User: How can an antibody grip a site where charged and polar side chains, which are costly to strip of water, sit beside an exposed tyrosine and proline? The target is an ester cyclase from Deinococcus.

Target sequence: MSNKNLAYRFAQSLTERDEPGYASLLHPDYVNHNAFAAPGKDGSVSVFFQGFVPALPDFRVTVEDVYEDGDTLIARFKYSGTFTHPLMGYVPTGQPIEMRSIDIWRVQGGLLAEHWDELNTLEVFVQMGAATLNAPAAPEVQA

Starting Fv: VH: EVQLQQSGAELVKPGASVKLSCTASGFTDTQINVHWVKQRPEQGLEWIGRIFLVIEYTRYDPKFQGKATITADTSSNSAYLQVSSLTSEDTAVYYCARNYYYTTYMGYWGQGTSVTVSS VL: DIQMTQTTSSLSASLGDRVTISCRASQDISSLLNWYQQKPDGTVKLLIYYASNLHSGVPSRFSGSGSGTDYSLTISNLEQEDVATYFCQQRYGYLATFGGGTKLEIK

Structure prediction before any mutation:
């Protein structure tokens, strides 16, 4: 059995709003190194099923690439949806959001046991209306 | 063009099992869910469950858990529905339908398979 | 469990009429609602997905609307080929629950 199946189950469970199916992927002692999620298995479930999934009713997840090396699973995901309900306390914009991630998991006993990720977090906050980029300093003019 | 072809009508006895097939033709993409939907005579549509074809991952409506078994053969781009311990309540048309795994709408449907349970 | 109710089980209308079919969910389903058409010969096709999006190849006389718990399918300028039973379906979560159907006839 390929551990790559876990990446597809991850994507499908989120797309179908299948909280029990999502939770079943995670090892009971799950460790998540993502700073935006509360610790452990419950934190990972909550960030999606109390956050992104309700906020974007058309939330969908695509597996763009998936690799495995022993017990290490690596996946590149694209998340899409329309921001129509509050997320992290921010007022919805009604506009599209596209979030992209590279996720690394350690797999144990056929379950996702430990997780690291990198996301386009700044871009997502800008899309949400939650952040703006400061204008760069104008260069000094000699003339 | 994508088409779903279902197996032919079945006449079966109570207590037996039946296995229905659904085969996608026109392309070989296995990143789809295949759903099974039951329609009793003059009744509405009832979702039984689905299988994510490429990884053979199933989910069922709880009322069909143990009664229905959904399987797949990815090499032939096919899904199967087995209904066990047949009673008159299992007399129905059974449809298959599919969606890409990253969507939640059933864009393509098979023609349906009639199953009649009679003694 | 989310229940889907189509209170009108059948209706009759004349060619060219504007017809509206209603569907109510037992809870907010956040526009995760699809509409399907079942022709008299049993053929089933997707019409509308995510409450208001027309599926490829569906005539523009079909439209969907609604949010929260209340949804509608509207057929403008009714044609003979529109004789069918119309089902709503929720996809809020992994379950897929259909409404009871509304049979449309031409009088």
């Amino acid at each position: 059995m390929s551990n790559k199946n876990l990446a597809y189950r991850f994507a499908q469970s989120l797309t179908e709003r299948d909280e029990p199916g999502y939770a079943s992927l995670l090892h009971p002692d799950y460790v998540n190194h993502n700073a935006f999620a509360a610790p452990g298995k419950d934190g990972s479930v909550s960030v999606f099923f109390q956050g992104f999934v309700p906020a974007l009713p058309d939330f969908r997840v695509t597996v763009e690439d998936v690799y495995e090396d022993g017990d290490t699973l690596i996946a590149r995901f694209k998340y899409s949806g329309t921001f129509t309900h509050p997320l992290m306390g921010y007022v919805p914009t009604g506009q599209p959001i596209e979030m992209r991630s590279i996720d690394i998991w350690r797999v144990q006993g056929g379950l996702l046991a430990e997780h690291w990720d990198e996301l386009n977090t700044l871009e997502v906050f800008v899309q949400m209306g939650a952040a703006t980029l400061n204008a760069p300093a104008a260069p000094e003019v000699q003339a | 063009e994508v088409q779903l072809q279902q197996s032919g009508a079945e006449l079966v006895k109570p207590g037996a099992s039946v296995k229905l097939s659904c085969t996608a033709s026109g392309f070989t993409d296995t990143q789809i869910n295949v759903h099974w939907v039951k329609q009793r005579p003059e009744q509405g549509l009832e979702w039984i469950g689905r299988i994510f074809l490429v990884i053979e991952y199933t989910r069922y409506d709880p009322k069909f858990q143990g009664k229905a078994t959904i399987t797949a053969d990815t090499s032939s781009n096919s899904a199967y529905l087995q209904v066990s311990s047949l009673t008159s309540e299992d007399t129905a048309v059974y449809y298959c339908a599919r969606n890409y795994y990253y969507t939640t709408y059933m864009g393509y449907w098979g023609q349906g398979t009639s199953v009649t349970v009679s003694s | 469990d989310i229940q889907m109710t189509q209170t009108t089980s059948s209706l009759s209308a004349s060619l060219g009429d504007r017809v509206t079919i209603s569907c109510r969910a037992s809870q907010d389903i956040s526009s995760l609602l699809n509409w399907y058409q079942q022709k008299p010969d049993g053929t089933v096709k997707l019409l509308i997905y995510y409450a208001s999006n027309l599926h490829s190849g569906v005539p523009s006389r079909f439209s969907g609307s609604g949010s929260g718990t209340d949804y509608s399918l509207t057929i403008s300028n009714l044609e003979q080929e529109d004789v069918a039973t119309y089902f709503c379906q929720q996809r809020y979560g992994y379950l897929a629950t259909f409404g009871g159907g509304t049979k449309l006839e031409i009088k």

Advisor: It has to replace that water with polar partners while covering the nonpolar surfaces. All structures and outcomes here are model predictions, not measurements. Antibody residues carry VH or VL, unprefixed residues are the target's, and numbering is sequential along each chain. Each design modifies the template, meaning the best design so far.

User: What happens with VH Phe52→Asn and VL Leu32→Asn?

Advisor: VH Phe52, in CDR-H2, rests on the helical residues Tyr8 and Gln12, while VL Leu32, in CDR-L1, lies against Arg17 and Pro57. The pair is expected to enhance affinity and enters the template. VH Asn52 hydrogen-bonds to Gln12, and VL Asn32 to Arg17 and the Pro57 backbone, though some hydrogen bonds elsewhere disappear. Amides may suit these polar partners, but neither replacement can be credited alone.

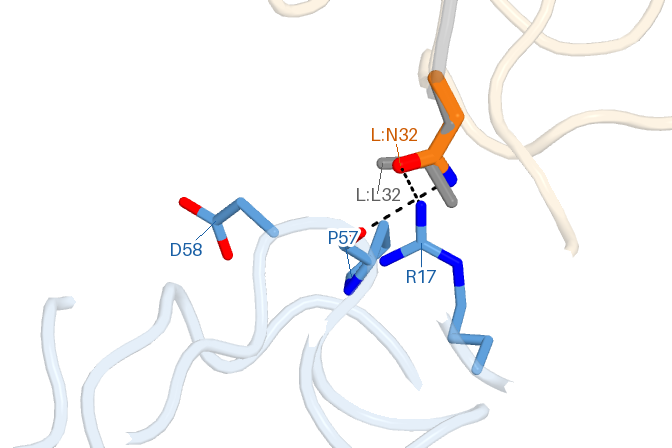
VL Leu32→Asn, with the old side chain gray, the new one orange, and target Arg17, Pro57 and Asp58 blue. The close-ups each come from a single predicted structure, whose polar contacts are dashed; the text counts only contacts that most of the models share.

User: And VL Tyr94→Arg?

Advisor: This CDR-L3 tyrosine leans on Asp18 and shares a backbone-to-backbone hydrogen bond with Glu16. Arginine is expected to reduce affinity sharply. No reliable binding pose emerges, so the cause is uncertain, but nearby acids evidently do not guarantee that a positive charge fits.

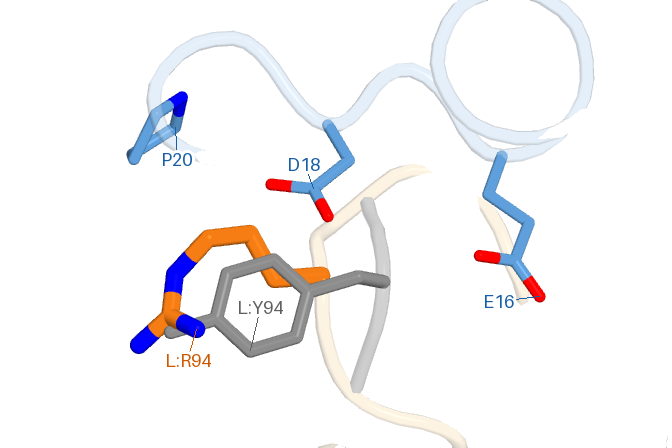
VL Tyr94→Arg, overlaid on the template's pose near Glu16, Asp18 and Pro20.

User: What about VH Tyr102→Thr?

Advisor: The tyrosine, in CDR-H3, sits against Thr62 on a target strand. This replacement is expected to enhance affinity and is carried forward. Threonine keeps that contact, while VH Tyr57 loses a hydrogen bond to Asp18. A compact side chain may fit more easily against the strand, although the contacts alone do not explain the gain.

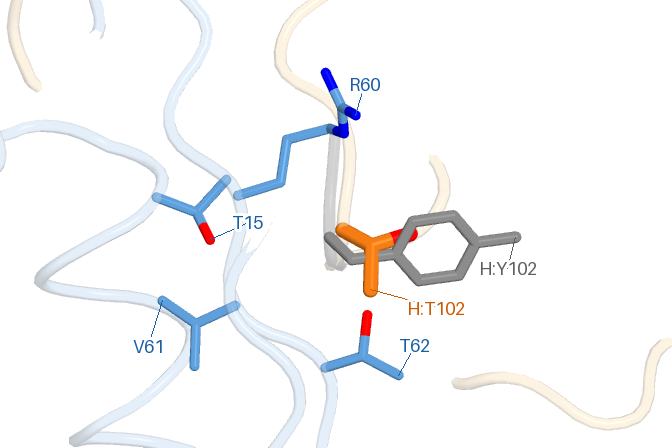
VH Tyr102→Thr beside Thr15, Arg60, Val61 and Thr62.

User: How do VH Tyr57→Asp and VL Ser31→Met fare?

Advisor: VH Tyr57, in CDR-H2, lies against Arg9 and hydrogen-bonds to Ser13; VL Ser31 has no lasting target contact. A large reduction in affinity is expected, so the template stands. The aspartate only grazes Arg9 and Gln12, and the methionine only brushes Pro57. Losing the tyrosine's contacts is the likelier cause.

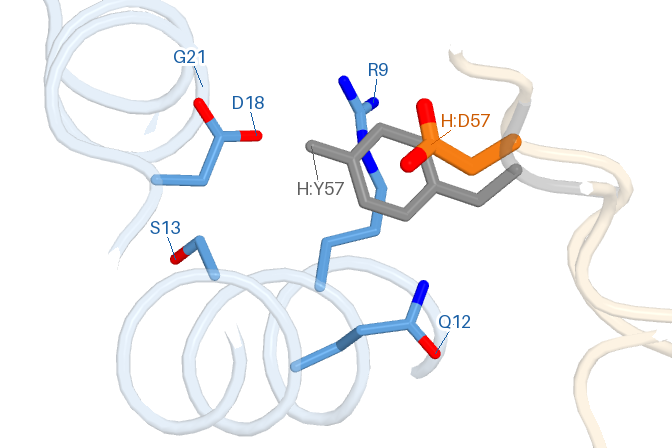
VH Tyr57→Asp among Arg9, Gln12, Ser13, Asp18 and Gly21.

User: What does VH Tyr101→Gly do?

Advisor: This CDR-H3 tyrosine bridges helix and strand, touching Tyr8 and hydrogen-bonding to the Val63 backbone. Glycine is expected to reduce affinity greatly, and the complex cannot be placed with confidence. Removing the side chain probably costs both interactions and may loosen the loop.

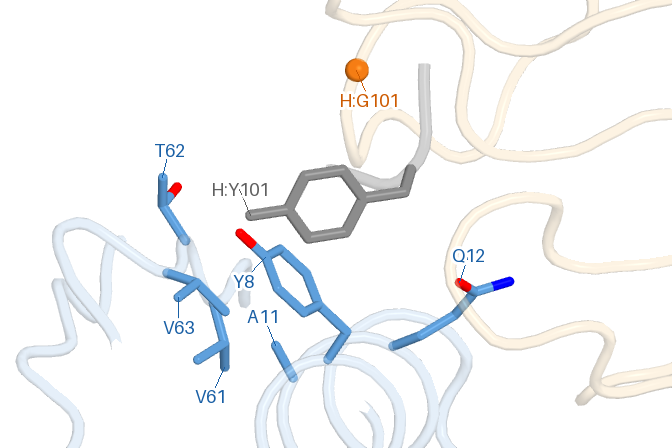
VH Tyr101→Gly, overlaid on the template's pose near Tyr8, Gln12 and Val63.

User: And VH Tyr57→Asp by itself?

Advisor: The tyrosine's partners are again Arg9 and Ser13. Alone, the replacement is still expected to reduce affinity steeply. Aspartate makes no stable contact, and VL Asn32 loses its hydrogen bond to Arg17. Its charge complements Arg9, but it is probably too short to stand in for the ring.

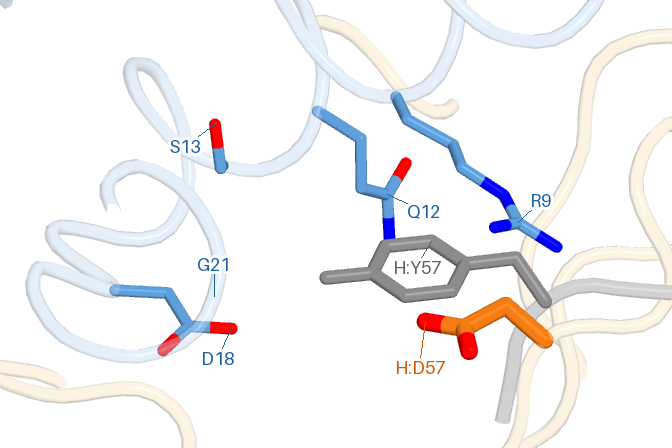
VH Tyr57→Asp alone, near Arg9, Gln12 and Ser13.

User: What about VH Asn52→Leu with VL Ser30→Asn?

Advisor: VH Asn52 hydrogen-bonds to Gln12, and VL Ser30, in CDR-L1, touches Pro57. Affinity is expected to stay about the same, and the template is kept. Leucine rests against Gln12, while VL Asn30 retains Pro57 and bonds to the Pro54 backbone. Contacts with Tyr8 and Glu16 appear elsewhere, so the gains may simply offset the lost bond.

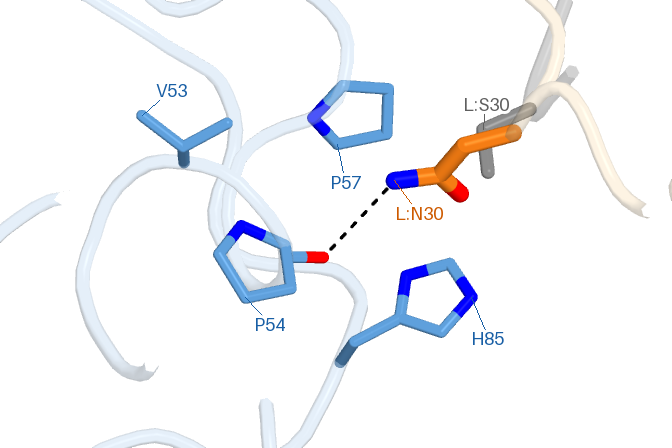
VL Ser30→Asn beside Val53, Pro54, Pro57 and His85.

User: How does VH Ile55→Leu turn out?

Advisor: This CDR-H2 isoleucine covers Asn5 and Tyr8 on the helix. Its isomer is expected to reduce affinity substantially. Leucine keeps both partners and adds Arg9, so the contacts do not explain the loss. Isoleucine's branching near the backbone may suit the loop's shape.

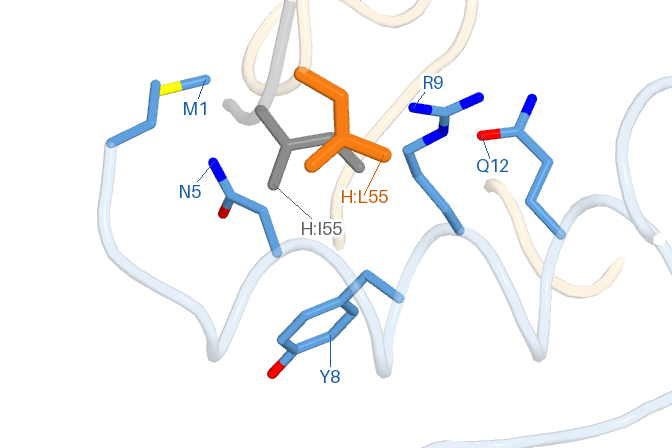
VH Ile55→Leu against Asn5, Tyr8 and Arg9.

User: And VH Asn52→Leu with VL Ser31→Met?

Advisor: The asparagine bonds to Gln12, while the serine has no steady partner. Expected affinity is essentially unchanged, and neither replacement is adopted. Leucine again meets Gln12, VH Gln31 and VH Val54 gain contacts with Tyr8, and methionine stays unengaged. VH position 52 seems able to trade hydrogen bonding for packing.

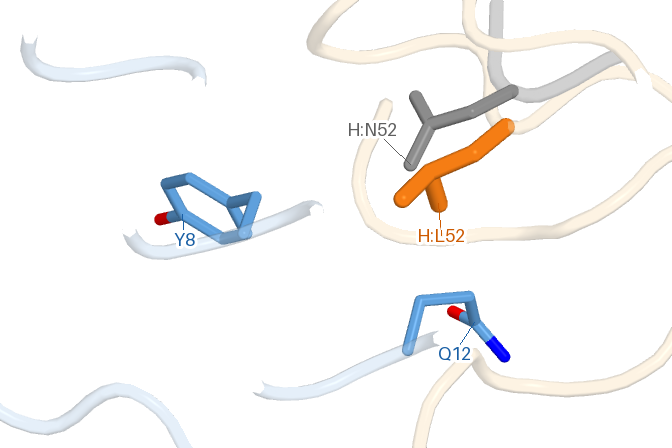
VH Asn52→Leu beside Tyr8 and Gln12.

User: What follows from VL Arg91→Asn?

Advisor: This CDR-L3 arginine forms a salt bridge with Glu16. The replacement is expected to reduce affinity strongly. Asparagine merely skims Arg17, and presumably lacks both the reach and the charge to pair with the glutamate.

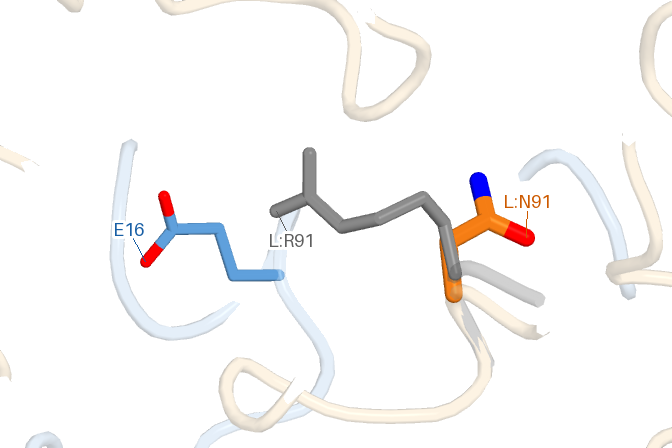
VL Arg91→Asn near Glu16.

User: What about VH Asn33→Ser with VL Ser30→Asn?

Advisor: VH Asn33, in CDR-H1, hydrogen-bonds to Gln12, and VL Ser30 contacts Pro57. Together the replacements are expected to reduce affinity severely, and no dependable pose results. Since VL Asn30 is tolerated in another pairing, suspicion falls on VH Ser33, which may be too short to reach Gln12.

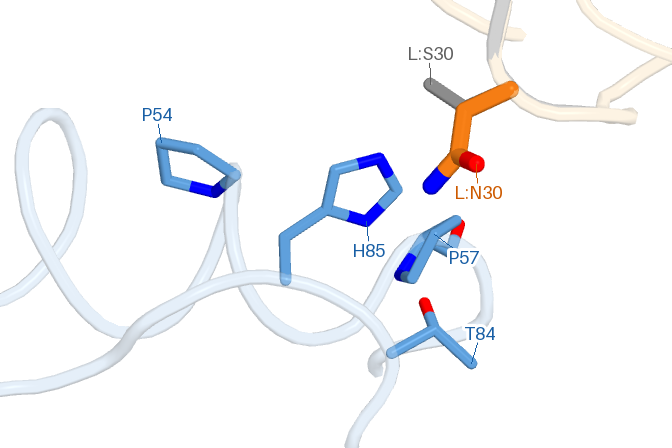
VL Ser30→Asn, overlaid on the template's pose near Pro54, Pro57, Thr84 and His85.

User: And VH Gln31→Arg?

Advisor: This CDR-H1 glutamine lies against Tyr8. A large drop in affinity is expected. Arginine makes only glancing contact with Val63, and VH Tyr101 leaves Tyr8 for Thr62. The longer, charged side chain may disturb the packing around Tyr8.

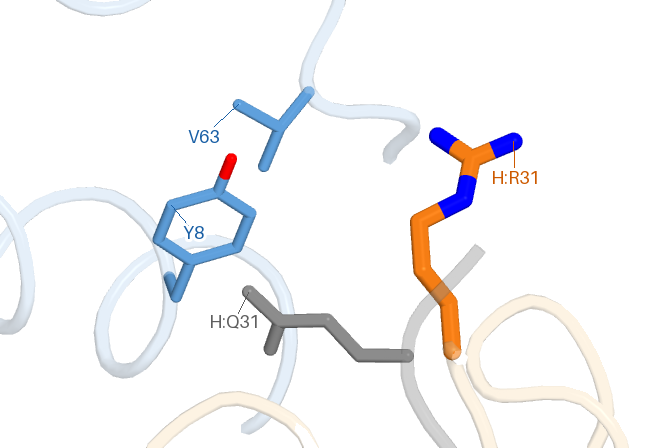
VH Gln31→Arg near Tyr8 and Val63.

User: How do VH Asn52→Leu and VH Asn99→Asp fare?

Advisor: VH Asn52 bonds to Gln12, whereas VH Asn99, in CDR-H3, has no persistent target contact. This design is expected to reduce affinity greatly. Leucine touches Gln12 as before, and aspartate finds no steady target partner. Given leucine's tolerance in other designs, the new charge may unsettle CDR-H3, though the contacts show no clear cause.

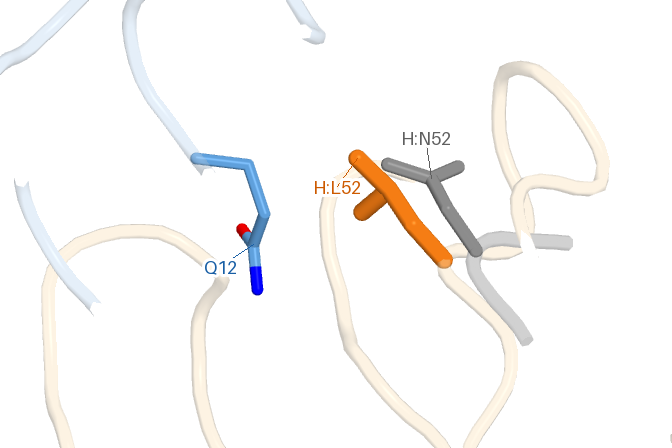
VH Asn52→Leu next to Gln12.

User: What happens with VH Thr102→Tyr and VL Asn32→Leu?

Advisor: The threonine touches Thr62, and the asparagine bonds to Arg17 and the Pro57 backbone. Restoring both starting residues is expected to reduce affinity sharply. Tyrosine still meets Thr62 and leucine meets Pro57, but the asparagine's hydrogen bonds vanish, and VL Tyr50 loses contact with Asp58. Added bulk and lost polar pairing may both contribute.

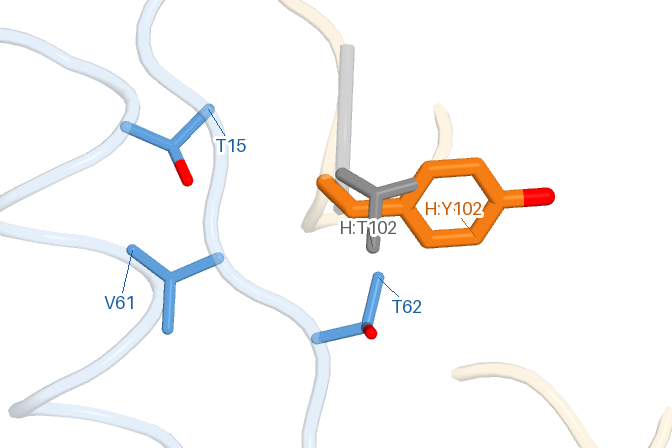
VH Thr102→Tyr beside Thr15, Val61 and Thr62.

User: And VH Ile32→Thr with VH Thr102→Tyr?

Advisor: VH Ile32, in CDR-H1, makes no regular target contact, while VH Thr102 rests on Thr62. The pair is expected to reduce affinity considerably. VH Thr32 remains unengaged, and the tyrosine only brushes Thr15 and Arg60 through Thr62. This fits a preference for a small residue at VH position 102, though losing the isoleucine could also alter internal packing.

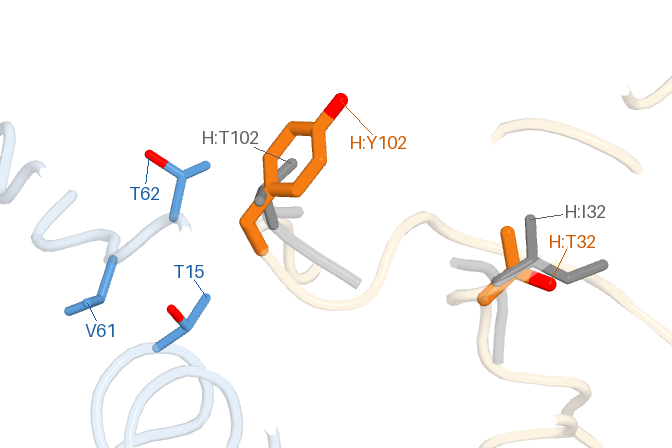
VH Thr102→Tyr and VH Ile32→Thr, with Thr15, Val61 and Thr62.

User: What does VH Tyr57→Arg do?

Advisor: The ring lies along Arg9, and the residue bonds to Ser13. Arginine is expected to reduce affinity heavily and yields no trustworthy pose. Repulsion from Arg9 is possible, but because aspartate also fares poorly, loss of the tyrosine itself is the simpler inference.

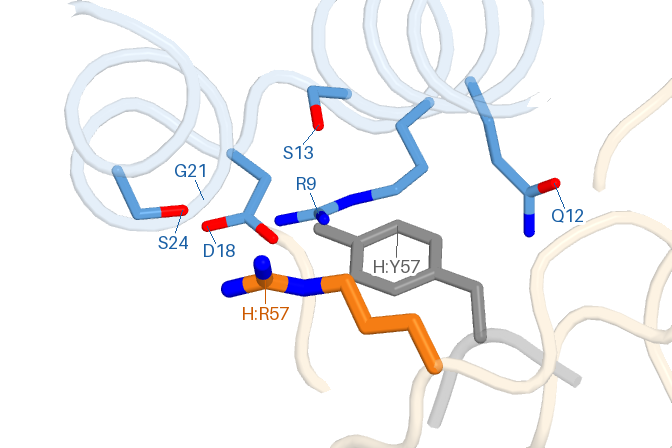
VH Tyr57→Arg, overlaid on the template's pose near Arg9, Ser13 and Asp18.

User: What about VH Tyr101→Ile?

Advisor: The tyrosine engages Tyr8 and the Val63 backbone. A large reduction in affinity is expected. Isoleucine scarcely reaches Tyr8, Gln12 and Thr15, although VH Asn33 gains a bond to Glu16. Taken with glycine, this suggests that the position needs tyrosine's reach and hydroxyl, beyond mere hydrophobic bulk.

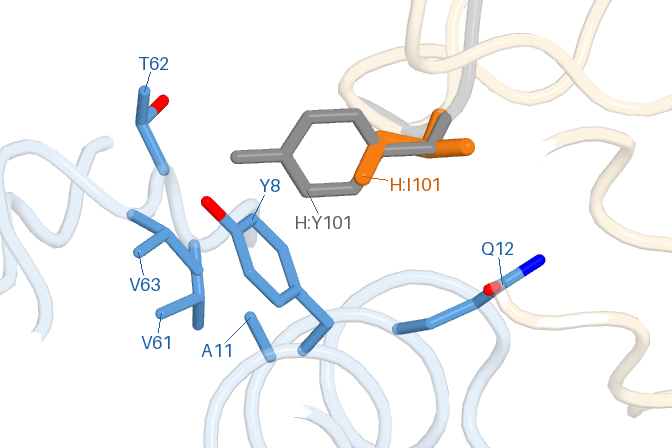
VH Tyr101→Ile near Tyr8, Ala11, Gln12 and Val63.

User: Which design comes out best overall?

Advisor: The one carrying VH Phe52→Asn, VH Tyr102→Thr and VL Leu32→Asn. It is expected to enhance affinity greatly over the start, and its interface is predicted with confidence.

Final Fv: VH: EVQLQQSGAELVKPGASVKLSCTASGFTDTQINVHWVKQRPEQGLEWIGRINLVIEYTRYDPKFQGKATITADTSSNSAYLQVSSLTSEDTAVYYCARNYYTTTYMGYWGQGTSVTVSS VL: DIQMTQTTSSLSASLGDRVTISCRASQDISSNLNWYQQKPDGTVKLLIYYASNLHSGVPSRFSGSGSGTDYSLTISNLEQEDVATYFCQQRYGYLATFGGGTKLEIK

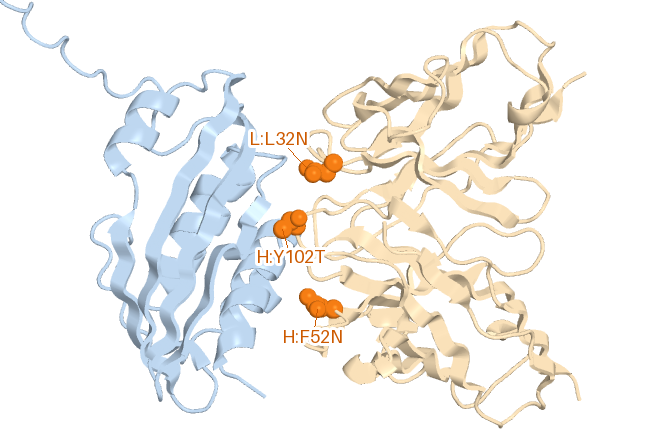
The final complex, with the target pale blue, the antibody pale orange, and side chains that differ from the start as orange spheres.

User: So what does this target want from a binder?

Advisor: The predictions favor tyrosines that both pack and hydrogen-bond: VH Tyr101 at Tyr8 and Val63, and VH Tyr57 at Arg9 and Ser13. They favor VH Ile55 and VH Gln31 around Tyr8, and VL Tyr94 against Asp18. Arginines meet the acids, with VL Arg91 and VH Arg50 at Glu16 and VH Arg59 at Asp18.

Compact polar residues appear to suit the rest: VH Thr102 at Thr62 and, less certainly, VH Asn33 at Gln12 and VL Asn32 at Arg17 and Pro57. VH position 52 seems to accept asparagine or leucine. The predictions argue against removing those three tyrosines, breaking the VL Arg91 salt bridge, putting tyrosine back at VH position 102, or adding a charge merely because an opposite one lies nearby.